# Editing a minibinder against a Nocardia Fic protein

The target was a Fic family protein from Nocardia, possibly a single domain of it. Its binding site was a mostly helical surface bordered by strands and loops.

Target sequence: MLPAPLLDLTAYIEPRRDRYYAGLLGVSTQGDWLSWFEFFLEVITEQAHDSLGRALRLDALRSELRGRVAKARSSALLPALIDELFRVPIISINGAKEALNVTHRSATLNLEKLVAAGILVEITRGRQRFFAAPEVLAVMSGEI

The starting minibinder had 63 residues: SEEDLNRAQQRMLAAIASGDQARIARAGEEFKREAKKEGDSDDVIRVYFLMFKILYNPVRAHQ

Structure prediction before any mutation:
Amino acid sequence: MLPAPLLDLTAYIEPRRDRYYAGLLGVSTQGDWLSWFEFFLEVITEQAHDSLGRALRLDALRSELRGRVAKARSSALLPALIDELFRVPIISINGAKEALNVTHRSATLNLEKLVAAGILVEITRGRQRFFAAPEVLAVMSGEI
Amino acid sequence: SEEDLNRAQQRMLAAIASGDQARIARAGEEFKREAKKEGDSDDVIRVYFLMFKILYNPVRAHQ
Repeated sequence: MLPAPLLDLTAYIEPRRDRYYAGLLGVSTQGDWLSWFEFFLEVITEQAHDSLGRALRLDALRSELRGRVAKARSSALLPALIDELFRVPIISINGAKEALNVTHRSATLNLEKLVAAGILVEITRGRQRFFAAPEVLAVMSGEI
Repeated sequence: SEEDLNRAQQRMLAAIASGDQARIARAGEEFKREAKKEGDSDDVIRVYFLMFKILYNPVRAHQ
């Protein structure tokens, strides 16, 4: 069987629709933004590699962002943190701590350096702090 | 309030699930207004709408 069955997007997407809505409902009823962002990240991971063009644009953006932080003579951890943002484009302090294998303080300082560089935007909800990479999200959304 | 923003998010997500463009547009404007009331910057609001666009478009990106 050739490409036509592989292009049946309804069959590909329908099994995932319930997961999308269960994750979304969890945020709405419980205020659990962490769970919603985690579900969103699973969706992106499964979709980021569906298009060669998008994958190439993500790779080009990764190289560009690494170049921006290399010029700043800042933390040696910033290139690794940038690489992680292409897996986890919305990241918590604990997520960065685990990904970089550093202290909570060090993760926070490096995230704040990327905010100061205009690469991350901080989203605070109550006591929860999240850091999002708008340029990465824009490529994933198809806007650029 | 945070509760008002959470409800606006719920309505936006339900609108996306429905696929109804007019409903999505109305819910989006409500969400934006509530986010501004909570003090979210334009940059934060843009992140939210990029996320909504990703969720809205994963089915339709291949058309």

All structures and binding effects here were predicted, not measured, and may be mistaken.

The binder's third helix lay across the site, from target Ile123 to Phe40, while its first helix touched target Val27 and Trp33. Each mutant was built on and compared with the best design so far, called the template.

## L50V

With L50V in place, the binder was predicted to bind far worse. Leu50, in the third helix, had rested against target Pro134, Leu137, Ala138 and Glu143, and the mutant found no reliable placement. Valine, shorter and less suited to helices, may have filled this patch poorly. The starting design remained the template.

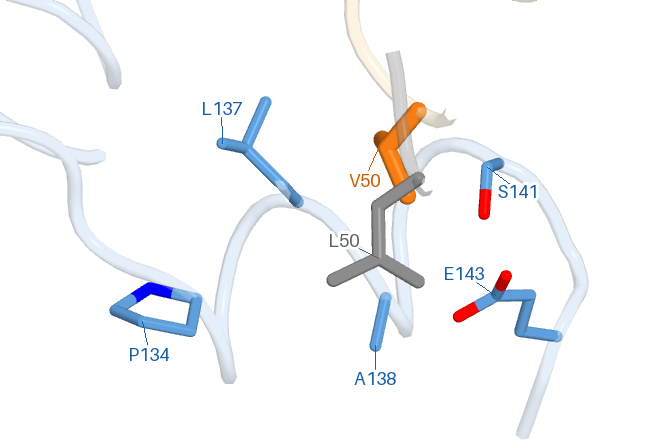
L50V beside target Pro134, Leu137, Ala138 and Glu143, with the old side chain gray, the new one orange and target residues blue. Throughout, dashed lines are the polar contacts of just the one model drawn; the description keeps to bonds found in a majority of the models.

## L5I, L13M and K53Y

The binder bearing L5I, L13M and K53Y was predicted to underperform the template badly. Binder Leu5 had grazed target Arg125, Leu13 had touched target Leu24, and Lys53 had formed a salt bridge with target Glu143. Tyrosine cannot supply that charge, but without a dependable model of the complex, no single edit could be blamed. All were discarded.

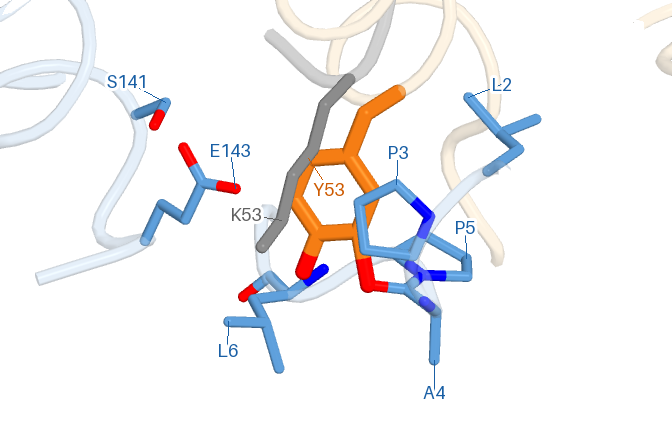
K53Y near target Pro5, Ser141 and Glu143.

## Q9V, I54Q and P58M

The complex with Q9V, I54Q and P58M was predicted to be much looser, and its arrangement was uncertain. Binder Gln9 had contacted target Val27 and Trp33, while Pro58 was peripheral. Ile54 had lain against target Phe40 and Met140, where polar glutamine may have been unwelcome. The template stood.

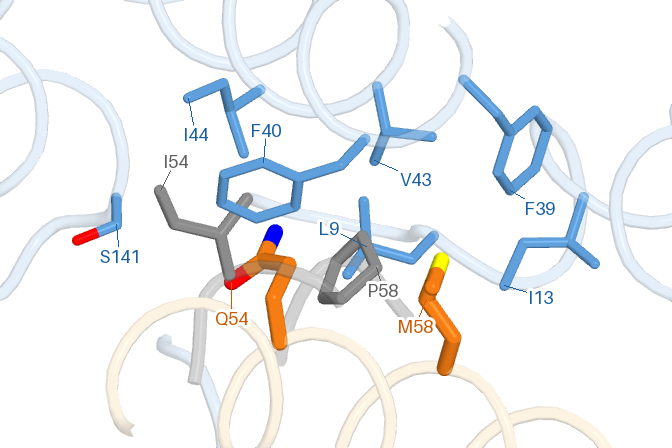
I54Q and P58M near target Phe40, Ile44 and Ser141.

## V44Y, L50Q and I54V

Predicted binding with V44Y, L50Q and I54V fell steeply, and no convincing complex emerged. Together these third-helix edits added bulk beside target Ile123, polarity beside Leu137 and a shorter side chain beside Phe40. Any of them could have spoiled the fit, and none was kept.

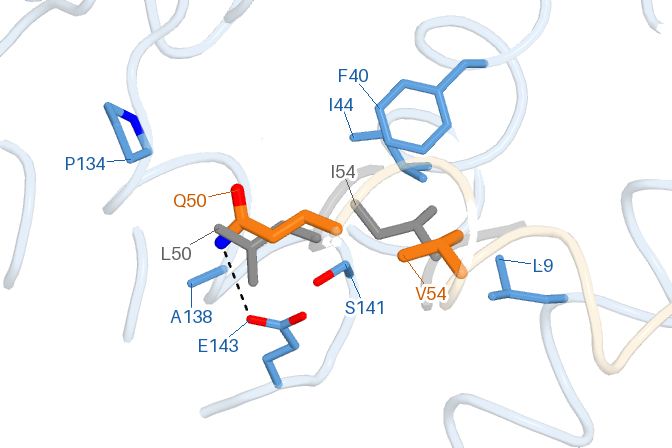
I54V and L50Q near target Phe40, Pro134 and Ala138.

## Q9L

With Q9L, the binder was expected to bind better. In the first helix, leucine kept glutamine's contacts with target Val27 and Trp33 and also reached Trp36. The binder shifted, and its Asn6 gained a hydrogen bond to target Trp33. A hydrocarbon side chain probably suited these aromatic surroundings better than an amide. This mutant became the template.

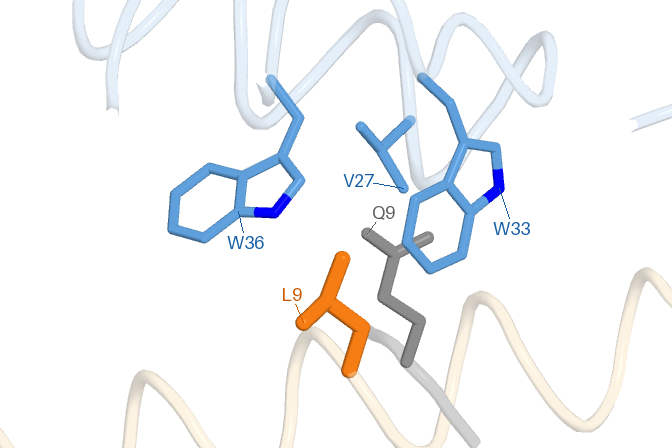
Q9L beside target Val27, Trp33 and Trp36.

## L9I, I24Q and V47I

The binder bearing L9I, I24Q and V47I fell far short of the template in prediction. Binder Ile9 retained target Trp33 but lost Val27 and Trp36, and the hydrogen bond from binder Asn6 disappeared. Binder Ile47 added contacts with target Val121 and Leu137, while position 24 stayed off the interface. Weaker first-helix packing may have outweighed those additions. The edits were dropped.

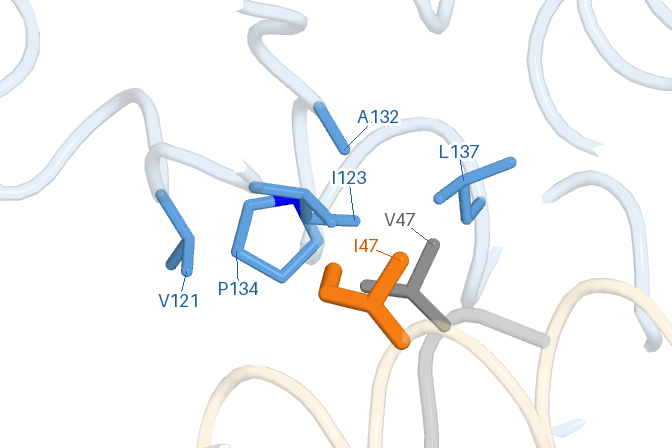
V47I among target Val121, Ile123, Ala132, Pro134 and Leu137.

## V44I, Y48I and Q63N

V44I, Y48I and Q63N gave a much looser predicted complex with no trustworthy orientation. Binder Val44 had touched target Val121 and Ile123, whereas Gln63 was marginal. Binder Tyr48 had bridged target Trp33 and Ile123 and hydrogen-bonded to Arg125. Isoleucine lacks both its ring and its hydroxyl, a possible contributor. The template was retained.

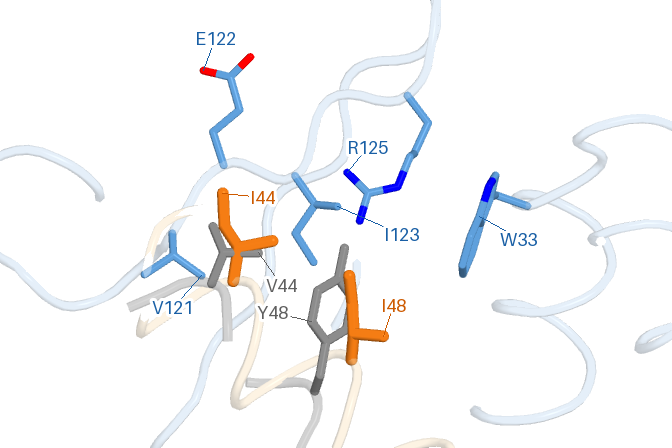
V44I and Y48I near target Trp33, Ile123 and Arg125.

## D43F

With D43F, predicted binding went down sharply, and the binder could not be placed reliably. Asp43, early in the third helix, had rested on target Val121. Although that neighbor was hydrophobic, a phenyl ring may have been too bulky here. Aspartate was kept.

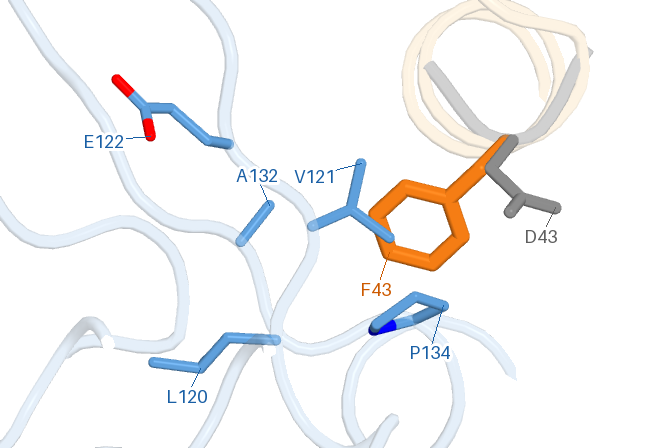
D43F laid onto the template's pose, near target Val121, Glu122 and Pro134.

## N6Y

With N6Y in place, the binder was predicted to bind better. Asn6 had hydrogen-bonded to target Trp33 and the Val27 backbone. Tyrosine instead spread over target Leu24, Gly31, Asp32 and Trp33. As the binder moved, its Glu2 reached target Arg125 and its Gln10 hydrogen-bonded to the target's Leu24 backbone. Broad ring packing apparently repaid the lost bonds, and the edit joined Q9L in the template.

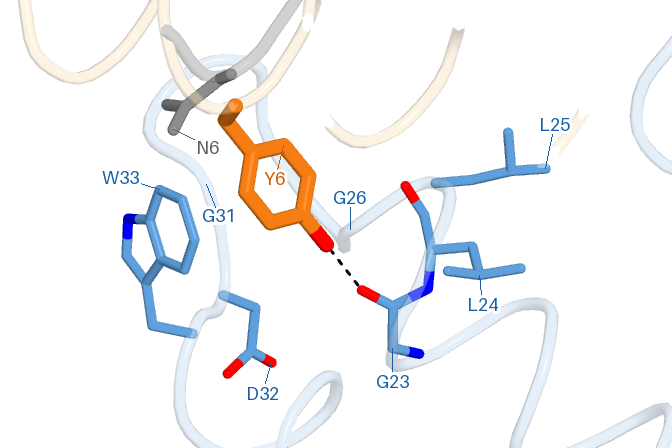
N6Y beside target Leu24, Gly31, Asp32 and Trp33.

## E2D, K53N and Q63S

The binder bearing E2D, K53N and Q63S was predicted to perform far worse and had no dependable pose. Binder Glu2 had reached target Trp33, Arg125 and the Gly126 backbone, while Gln63 had no stable partner. Shortening Glu2 or removing the charge that paired Lys53 with target Glu143 could have contributed. Nothing was carried forward.

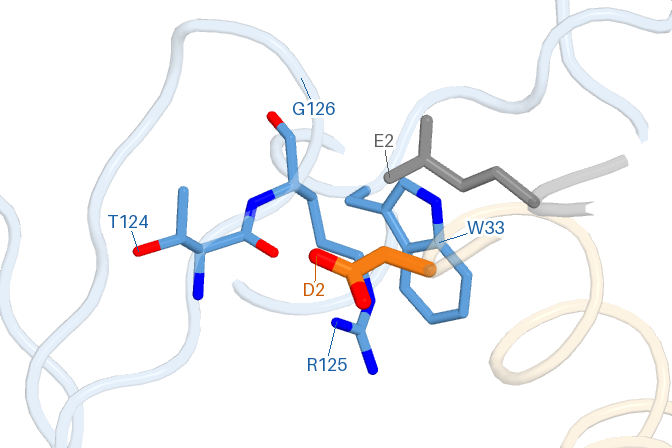
E2D laid onto the template's pose, near target Trp33, Arg125 and Gly126.

## M51I

The complex with M51I was modelled as much looser. From the middle of the third helix, Met51 had contacted target Trp36, Phe37, Phe40 and Ile90. Of these, isoleucine kept only Phe37 and Ile90, and binder Tyr6 slipped off target Trp33. Methionine's length and flexibility probably suited this aromatic cluster, and it stayed.

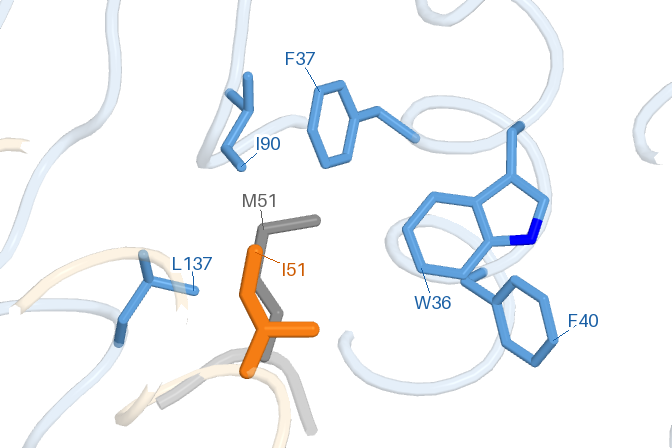
M51I among target Trp36, Phe37, Phe40 and Ile90.

## R23K, D43P and V59A

Predicted binding with R23K, D43P and V59A dropped heavily, leaving the docking uncertain. Binder Arg23 and Val59 had made no lasting target contact. Proline, which lacks a backbone amide hydrogen, may have distorted the helix beside target Val121, though its effect was not isolated. The template was unchanged.

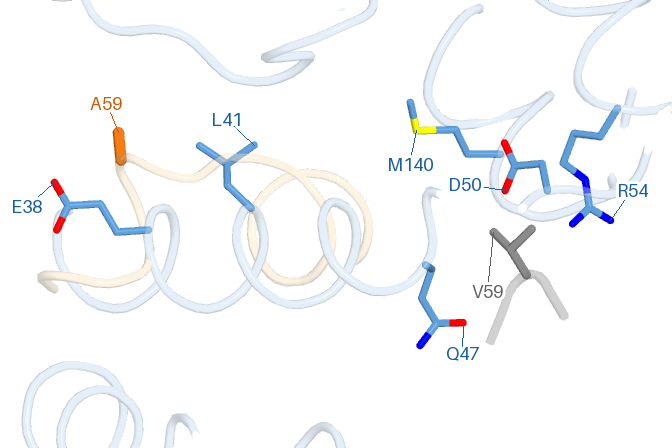
V59A laid onto the template's pose, with target Leu41, Gln47 and Met140.

## R23V

With R23V, the binder was expected to bind about as well as before. Neither side chain at this second-helix position engaged the target consistently, which probably explained the tolerance. The edit was not adopted.

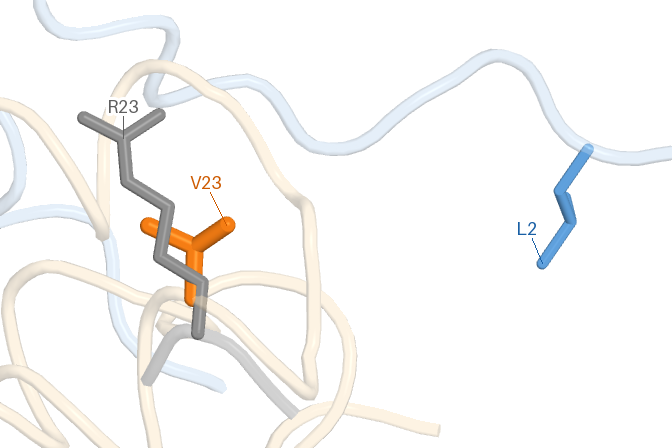
R23V with target Leu2.

## Y6R

The binder bearing Y6R was predicted to underperform the template. Arginine kept target Gly31 and Trp33 and gained Val27, but left Leu24 and Asp32. Binder Gln10 also lost its hydrogen bond to target Leu24. A flexible, charged chain seemed a poorer cover for this surface than a ring, so tyrosine remained.

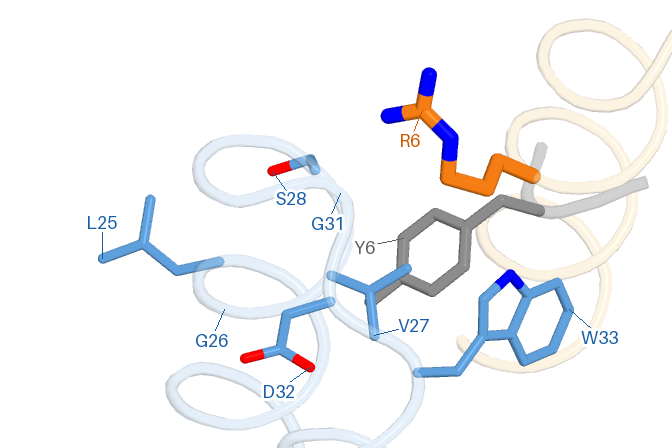
Y6R near target Val27, Gly31 and Trp33.

## Y6N, Q10V and I54S

The predicted complex with Y6N, Q10V and I54S was far looser. Binder Asn6 recovered its bond to target Trp33 but gave up the ring's packing, and Val10 could not hydrogen-bond to target Leu24 as glutamine had. Binder Ser54 lost target Phe40, Leu137 and Met140. Both interface helices may thus have suffered, and the edits were set aside.

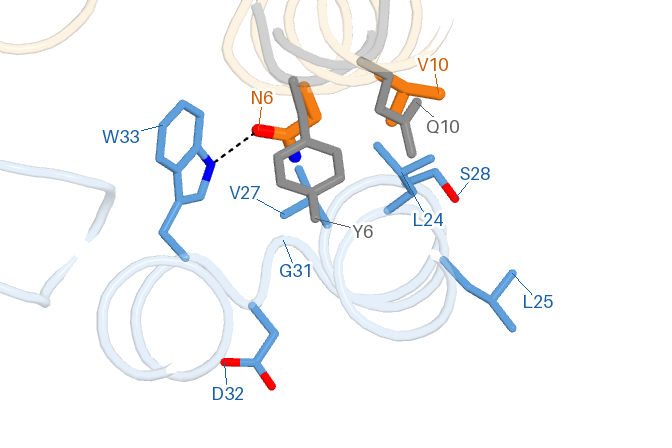
Y6N and Q10V near target Leu24, Val27, Ser28 and Trp33.

## I54M

With I54M, predicted binding declined steeply. Methionine kept target Phe40, Met140 and Ser141 and traded Leu137 for Ile44, while binder Gln10 came away from target Leu24. These modest changes did not fully explain so large a loss, although isoleucine's branched shape may have mattered. Ile54 was retained.

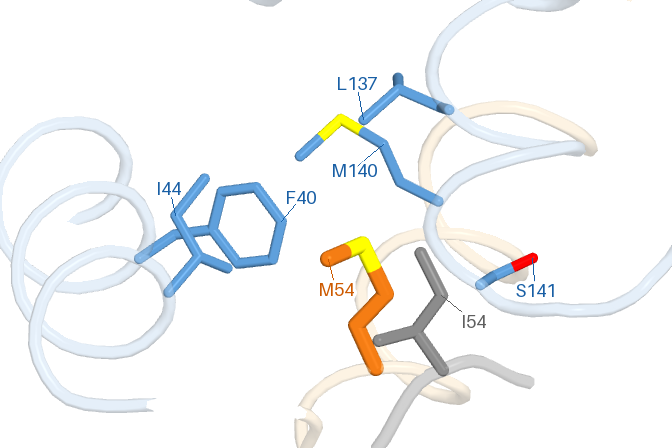
I54M among target Phe40, Ile44, Leu137 and Met140.

## L55I, P58Y and H62R

With L55I, P58Y and H62R in place, the binder was predicted to bind better. Binder Ile55 kept target Trp36 and Phe40, exchanging Val43 for Phe37. Pro58 and His62 had lacked stable partners. Now binder Tyr58 lay against target Tyr12, Phe40 and Ile44, hydrogen-bonding to Gln47 and the Tyr12 backbone, and binder Arg62 also engaged Tyr12 and Gln47.

The first helix lost target Leu24, but the extended interface apparently compensated. The edits could not be credited separately, and all entered the template.

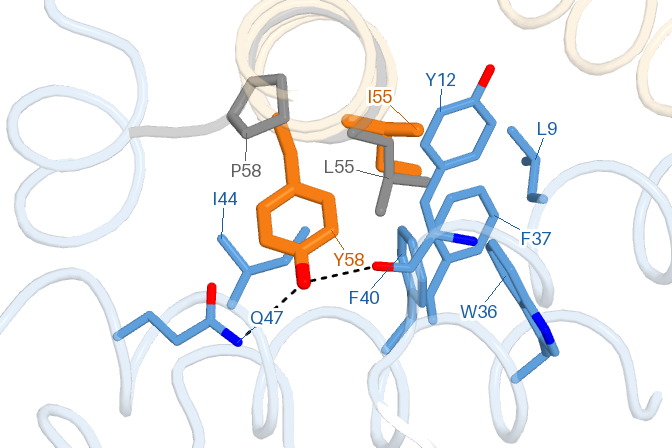
L55I and P58Y near target Tyr12, Phe37, Phe40 and Gln47.

## V44I

The binder bearing V44I was predicted to fall well below the template, a large loss. Ile44 touched target Ile123 just as valine had, but binder Val47 lost target Val121 and Pro134, and binder Tyr6 left target Trp33. The extra carbon may have disturbed neighboring packing. Valine was kept.

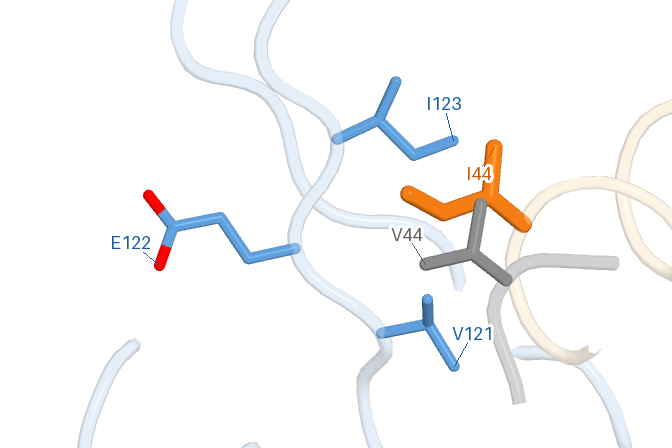
V44I beside target Val121, Glu122 and Ile123.

## The resulting design

The best design carried N6Y, Q9L, L55I, P58Y and H62R. It was predicted to bind far better than the starting design, with a confidently modelled interface.

Final sequence: SEEDLYRALQRMLAAIASGDQARIARAGEEFKREAKKEGDSDDVIRVYFLMFKIIYNYVRARQ

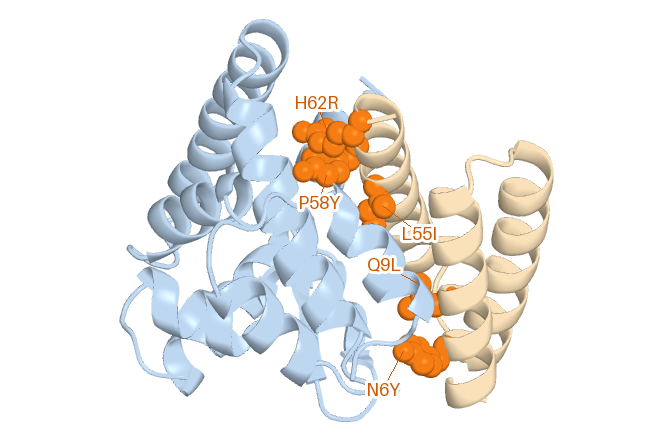
The final complex, with the target pale blue, the binder pale orange and side chains differing from the start as orange spheres.

## What the target favored

The predictions favored a closely fitted hydrophobic third helix on the binder: small Val44 against target Ile123, Leu50 against Pro134 and Leu137, flexible Met51 against Phe37 and Ile90, and branched Ile54 against Leu137 and Met140. In the first helix, they favored aromatic Tyr6 and aliphatic Leu9 beside target Trp33. Binder Ile55, Tyr58 and Arg62 were favored as a set, with the latter pair offering packing and hydrogen bonds to target Tyr12 and Gln47.

Binder Val47 and Tyr48 also carried the interface, and Asp40 and Arg46 formed salt bridges with target Arg125 and Glu143, though none was edited alone. The predictions argued against a bulky ring at binder position 43, arginine at 6, and even conservative replacements at 44, 50, 51 and 54, where shape appeared to matter as much as hydrophobicity.